The binder covered a mostly helical face of HopAJ1, a type III helper protein from Gammaproteobacteria, where alanine, leucine and methionine side chains lay among polar and charged ones. All structures and effects on binding described here were computational estimates, and none was measured.

Target sequence: MDTAQPEFTTAIWDYLSERLTPKNTQQGQELLQKEPVLNEVERHYGVNAKIIAAIWCIESGYGKDIGSRDVIRSLATLAYKGRRMNYGATQLMAALHILQNKDIARAQLIGSWAGAMGQTQFIPTTYLDYAVDFNHDNRRDVWSSRADALASTASYLKRSA

Starting binder sequence: DLERLVEFLKLIFRLMNKELKGRGIPPLTDESISAKIKKIAKQAEKKSDDDDDDEDKLEEIFEKLVEFFYDLLEKLSKKAEKE

Predicted starting complex, target first:
């Protein structure tokens, strides 16, 4: 048992439980039993697997709803049409770094209208800072790799606590 | 509008030069940047005769700009490897 940050864990769980439904909670409980990678990530990062699964549910419906918008186009549109040009430009440059690192092909760089990417819904700067290659295929693939997506969430929670 | 596009392009090139400098690559010159901004702005004016197409035109321009920067980094990386 790791009790180093009980108030942090409790606050996150309270926030997440306000957004969970009985249906998606049951799905998460089944995944905790059926997905060994959740336990592996918990062991590796010391982050509660139930918290990781809840975030996975809320961000992408357990990987089902990752968006289909081109991230580059979405961020360019947000920067030009939005009130946060500096923010959008910064995220565009981060997205270029993702492509330069060859973590994902240009055609597969998809997400939300706001540039949130993959099963994690990380914006590009968060991705660069926290995403990990947990399945050791030399790509931090938060779009199609459950292992990378769940580990990246745990990395984010561990290092931003 | 055109002033907003120019402001955005200047910001993008400033960030690009910061990345080039951080990688030890010579930055784009002010003259080169100004020429590219003028070319892009001129093309945007031609394509924006119809207001309803502005989003598609801007997205195409930004995609080409992103591809230009990505291609530049790839070419400079390959040239360094050959030397």
């Amino acid at each position: 048992m790791d009790t180093a940050q009980p108030e942090f864990t409790t606050a996150i769980w309270d926030y997440l439980s306000e957004r969970l439904t009985p249906k998606n909670t049951q799905q998460g409980q089944e995944l905790l039993q059926k997905e060994p990678v959740l336990n592996e990530v918990e062991r590796h990062y010391g982050v509660n697997a139930k918290i990781i699964a809840a975030i996975w549910c809320i961000e992408s419906g357990y990987g089902k709803d990752i968006g289909s918008r081109d991230v580059i186009r979405s961020l360019a549109t947000l920067a030009y049409k939005g009130r946060r040009m500096n923010y959008g430009a910064t995220q565009l440059m981060a997205a270029l770094h993702i492509l330069q690192n060859k973590d994902i092909a240009r055609a597969q760089l998809i997400g939300s209208w706001a540039g949130a990417m993959g099963q994690t819904q990380f914006i590009p700067t968060t991705y660069l800072d926290y995403a990990v290659d947990f399945n050791h295929d030399n790509r931090r693939d938060v779009w199609s790799s459950r292992a990378d997506a769940l580990a990246s969430t745990a990395s984010y929670l561990k290092r931003s606590a | 509008d055109l002033e907003r596009l120019v402001e955005f392009l200047k910001l993008i090139f400033r960030l690009m030069n910061k990345e080039l400098k951080g990688r030890g690559i010579p930055p784009l010159t002010d003259e080169s940047i100004s020429a590219k901004i003028k070319k892009i702005a001129k093309q945007a004016e031609k394509k924006s005769d119809d207001d309803d197409d502005d989003e598609d035109k801007l997205e195409e321009i930004f995609e080409k700009l992103v591809e230009f920067f990505y291609d530049l980094l790839e070419k400079l990386s390959k040239k360094a490897e050959k030397e």

The 83-residue minibinder met this face with its first and third helices. Each step made substitutions in the template, the best design up to that point, and was compared with it.

The first step was Phe8Leu, in helix 1, where the ring had packed against target Ala79, Met85 and Leu92. Predicted binding went down relative to the template. No reliable pose emerged, perhaps because the smaller leucine underfilled the hydrophobic patch in this background.

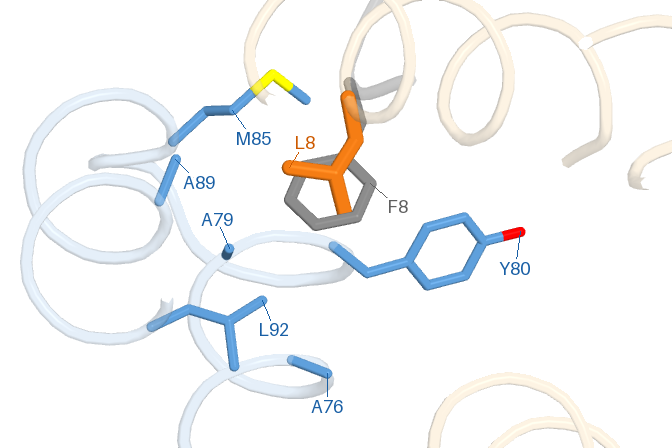
Phe8Leu near target Ala79, Met85 and Leu92, with the old side chain gray, the new one orange and target residues blue. Here and below, any dashes link polar atoms that lie close in one sampled model; the text follows the consensus of the predictions, so the two can differ.

Glu63Asp shortened a helix 3 residue that had formed salt bridges with target Arg73 and Arg106. It was predicted to leave binding about the same. Aspartate kept the Arg106 bridge, which may have sufficed, although it lay near the like charge of target Asp70.

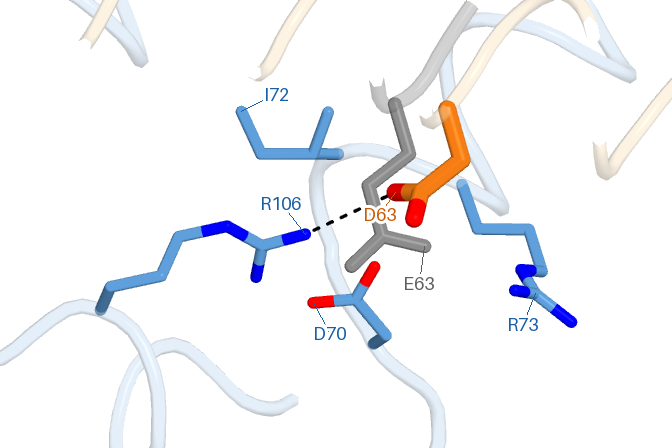
Glu63Asp with target Asp70, Arg73 and Arg106.

Phe69Trp enlarged a helix 3 ring resting on target Met93 and Leu96. The variant's computed binding was judged equivalent. Tryptophan touched the same residues, apparently gaining nothing from its size.

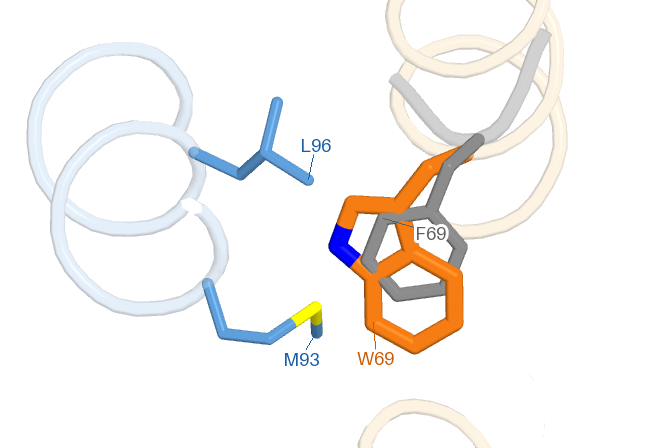
Phe69Trp with target Met93 and Leu96.

Glu19Lys/Leu73Pro replaced a helix 1 hydrogen-bond partner of target His97 and a helix 3 residue that grazed target Gln100. Predicted binding fell, and the pose became uncertain. Either the charge reversal or a helix-breaking proline could have been responsible.

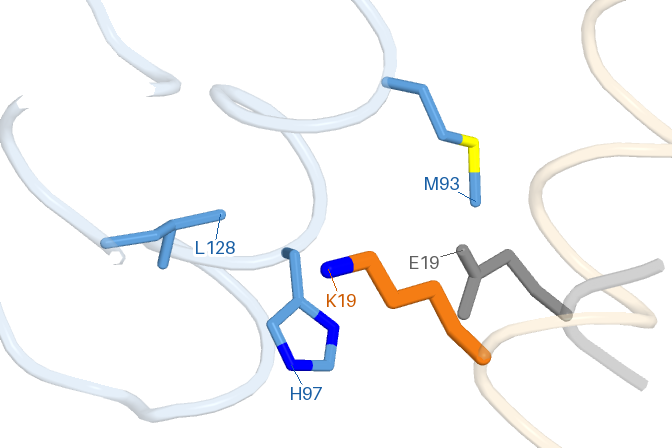
Glu19Lys with target Met93 and His97.

Phe8Leu/Leu15Lys/Glu59Phe revisited position 8, while also replacing a leucine on target Ala89 and Met93 and a glutamate paired with target Arg73. The combination was predicted to boost binding and became the template. Leu8 packed on target Ala79, Tyr80 and Met85. Lys15 kept the leucine's contacts and hydrogen-bonded to target Asn86 and Thr90, as suits a long chain with a polar tip, while Phe59 lay against target Asp70 and Arg73. Since Phe8Leu alone had fared worse, one or both companions probably made the difference.

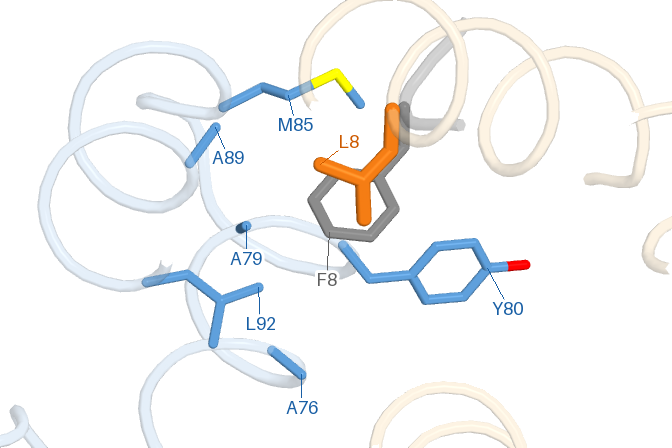
Phe8Leu with target Ala79, Tyr80 and Met85.

Tyr70Leu exchanged a helix 3 ring that then packed only on target Gln100. The variant's modelled binding was judged far better, and it was carried forward. Leucine reached target Leu99 as well, suggesting that a compact aliphatic group fitted this spot more closely.

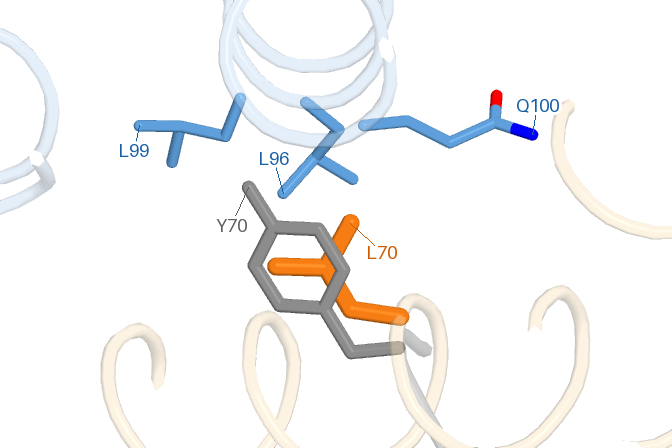
Tyr70Leu with target Leu96, Leu99 and Gln100.

Leu8Asn/Glu55Asp altered the leucine on target Ala79, Tyr80 and Met85, and a glutamate then bridging to target Arg73. Predicted binding dropped steeply, with no dependable pose. An amide in a hydrophobic patch was a plausible cause, though the shortened acid could have contributed.

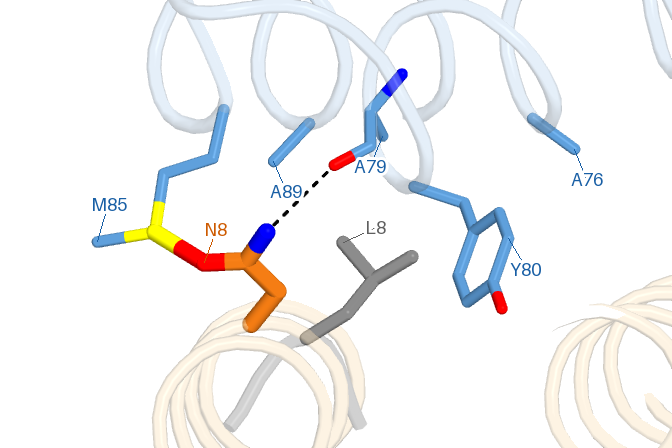
Leu8Asn with target Ala79, Tyr80 and Met85.

Leu5Phe enlarged a helix 1 residue that only brushed target Tyr80. In this binder, it was predicted to reduce binding greatly. The ring made scarcely more contact, while binder Glu55 shifted from target Arg73 to Lys81 and binder Leu58 left target Ala76. These shifts did not clearly explain so large a loss.

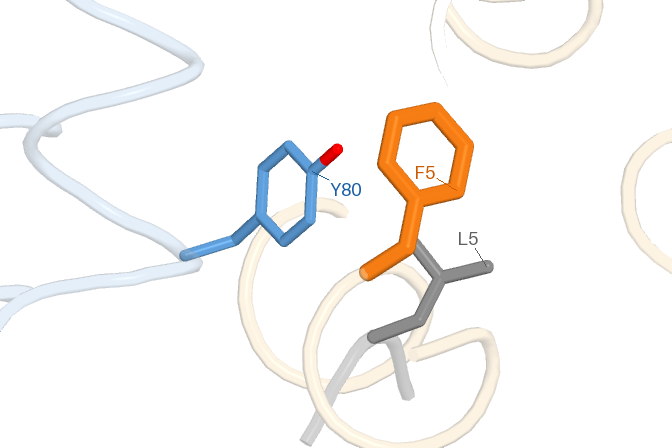
Leu5Phe with target Tyr80.

Arg4Met/Leu5Phe/Ile25Leu combined that substitution with changes to a loop residue lacking steady target contact and to an arginine that hydrogen-bonded to the backbone of target Ala79, Tyr80 and Gly82. The variant's computed binding was judged far worse, and its placement was unresolved. Methionine could not supply those bonds, but Leu5Phe had already been costly alone.

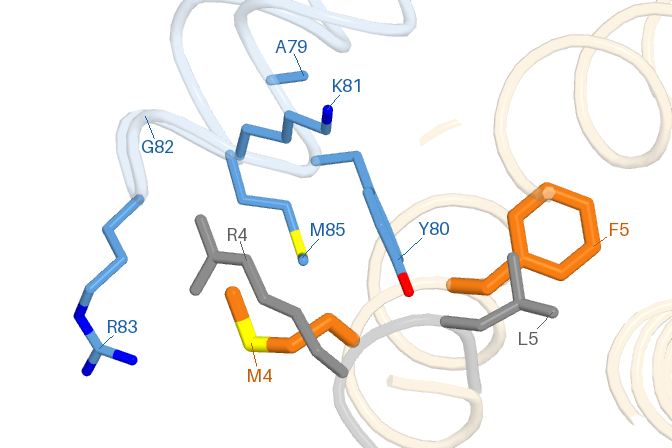
Arg4Met and Leu5Phe with target Ala79, Tyr80, Gly82 and Met85.

Leu5Phe/Phe69Trp paired the substitution beside target Tyr80 with the one over target Met93 and Leu96. Predicted binding went up, and both entered the template. Phe5 now packed on Tyr80, Trp69 kept only Leu96, and binder Leu8 gained target Ala76, Ala89 and Leu92. Neither substitution had helped alone, although Phe69Trp had been tried on an earlier template; together they may have seated helix 1 more snugly.

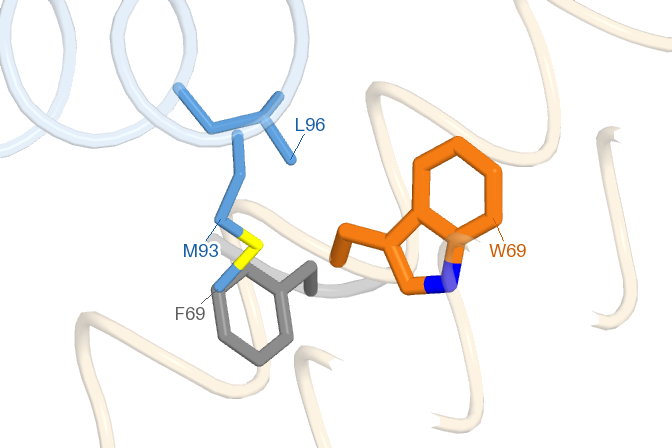
Phe69Trp with target Met93 and Leu96.

Leu8Ile/Glu63His/Ser77Thr changed that well-packed leucine, the partner of target Arg106, and a helix 3 serine at the fringe of target Gln100. The set was predicted to weaken binding severely, and gave no trustworthy pose. Altered branching at position 8 and the lost charge at 63 were both plausible causes.

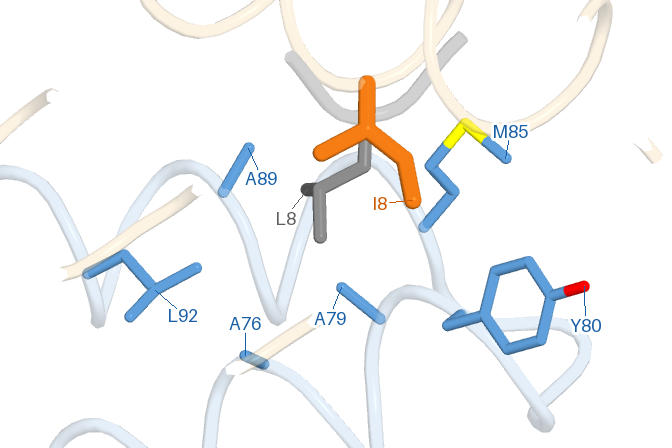
Leu8Ile with target Ala76, Ala79, Tyr80, Met85, Ala89 and Leu92.

Glu19Val/Asp56Asn removed two acids, one packed on target Met93 and hydrogen-bonded to His97, the other bridging to target Arg73. The variant's modelled binding was judged far worse. Val19 merely packed on His97, Asn56 offered Arg73 a neutral hydrogen bond, and binder Leu8 lost target Ala76 and Leu92. Weaker polar anchoring may have loosened the core.

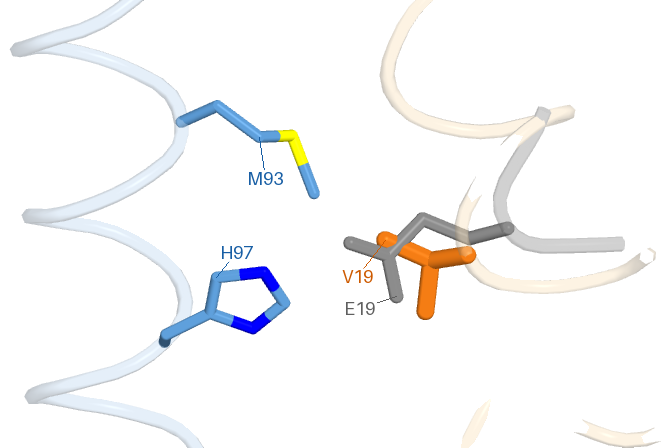
Glu19Val with target Met93 and His97.

Asp1Leu/Phe5Asp replaced the terminal residue, which skimmed target Tyr80 and Lys81, and the ring packed on Tyr80. Predicted binding fell sharply, with no credible pose. A carboxylate was probably a poor substitute for aromatic packing, though its effect was not isolated.

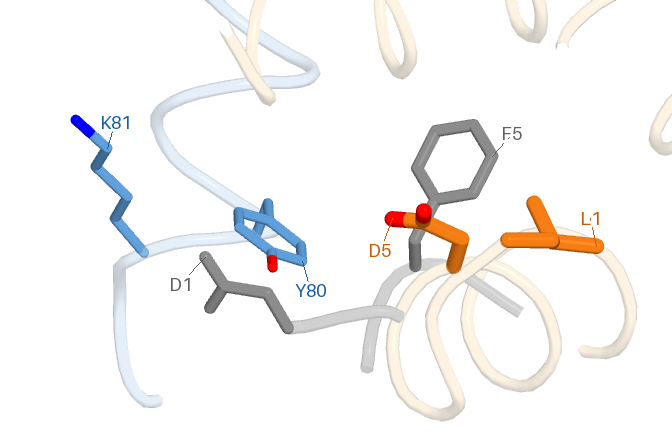
Phe5Asp and Asp1Leu with target Tyr80 and Lys81.

Ala44Val/Ser77Gln altered a helix 2 residue without steady target contact and the serine just within reach of target Gln100. The pair was predicted to boost binding and was kept. Gln77 packed on Gln100 and hydrogen-bonded to it, plausibly thanks to its greater length. Val44 stayed clear of the target but could have acted through the fold.

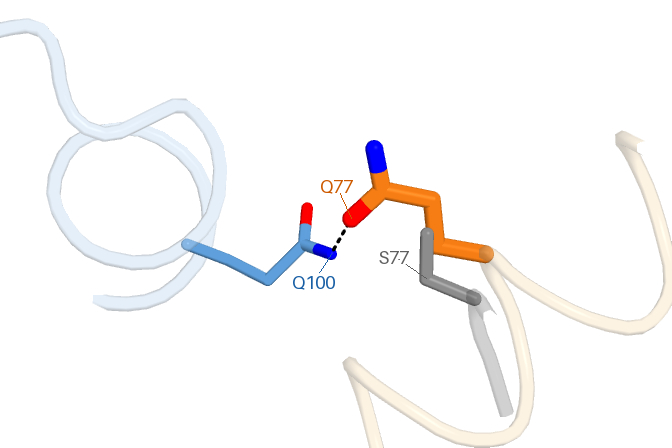
Ser77Gln with target Gln100.

Glu63Arg reversed the charge that lay near target Asp70 and paired with Arg106. The variant's computed binding was judged far worse. Arg63 found no stable contact, and packing weakened between binder Phe59 and target Ile72 and between binder Leu73 and target Leu96. Given that aspartate had been tolerated, the site appeared to prefer an acid facing Arg106.

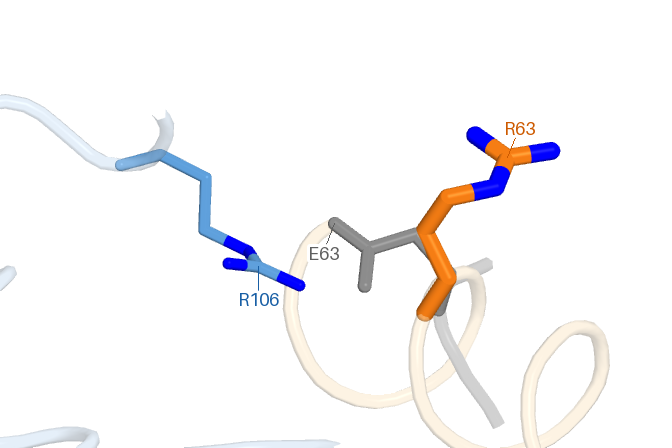
Glu63Arg with target Arg106.

Phe5Leu/Glu7Leu/Leu8Ile changed the helix 1 residues on target Tyr80, on Met85 and in the hydrophobic patch, respectively. Predicted binding went far down. Leu7 still touched Met85, but Leu5 hardly reached Tyr80, Ile8 lost target Ala76, Ala89 and Leu92, and binder Glu19 lost its hydrogen bond to target His97. Helix 1 seemed less well seated, though no single substitution could be blamed.

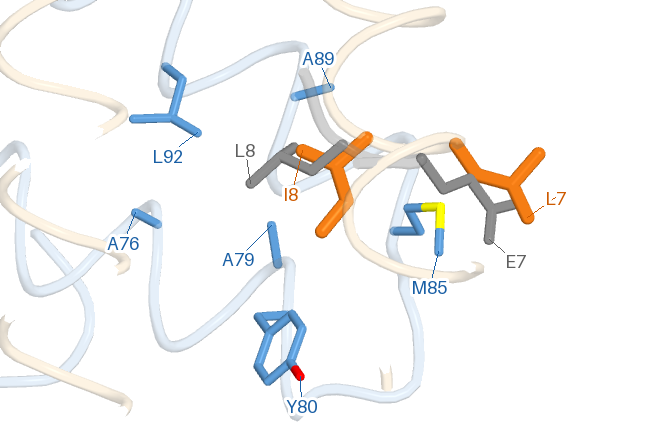
Leu8Ile and Glu7Leu with target Ala79, Tyr80, Met85 and Leu92.

The best design overall carried Leu5Phe/Phe8Leu/Leu15Lys/Ala44Val/Glu59Phe/Phe69Trp/Tyr70Leu/Ser77Gln. It had a confidently modelled interface and was predicted to bind far better than the starting binder.

Final binder sequence: DLERFVELLKLIFRKMNKELKGRGIPPLTDESISAKIKKIAKQVEKKSDDDDDDEDKLFEIFEKLVEFWLDLLEKLQKKAEKE

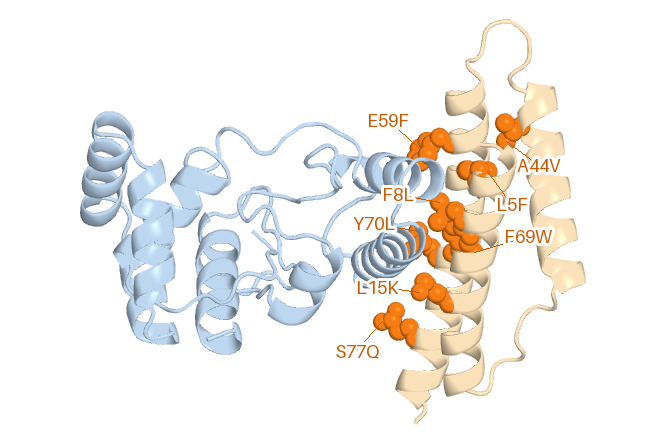
The final complex, with the target pale blue, the binder pale orange and side chains differing from the start as orange spheres.

The predictions favored close hydrophobic packing along the target's central strip. Binder Leu8, Leu11, Ile12 and Phe62 covered the patch around target Ala76, Ala79, Met85, Ala89 and Leu92, while Val66, Trp69, Leu70 and Leu73 gathered around target Leu96. Leucine in place of tyrosine at position 70 was the clearest single gain. Leu8 and Phe5 were favored only alongside other substitutions.

Around that strip, the favored designs matched polar partners: binder Arg4 with the backbone around target Tyr80, Lys15 with Asn86 and Thr90, Glu19 with His97, Asp56 with Arg73, an acid at 63 with Arg106, and Gln77 with Gln100. The predictions argued most directly against arginine at binder position 63. On the weaker evidence of combined substitutions, they also disfavored asparagine or isoleucine at 8, aspartate at 5, proline in helix 3, and the loss of Arg4, Glu19 or Asp56.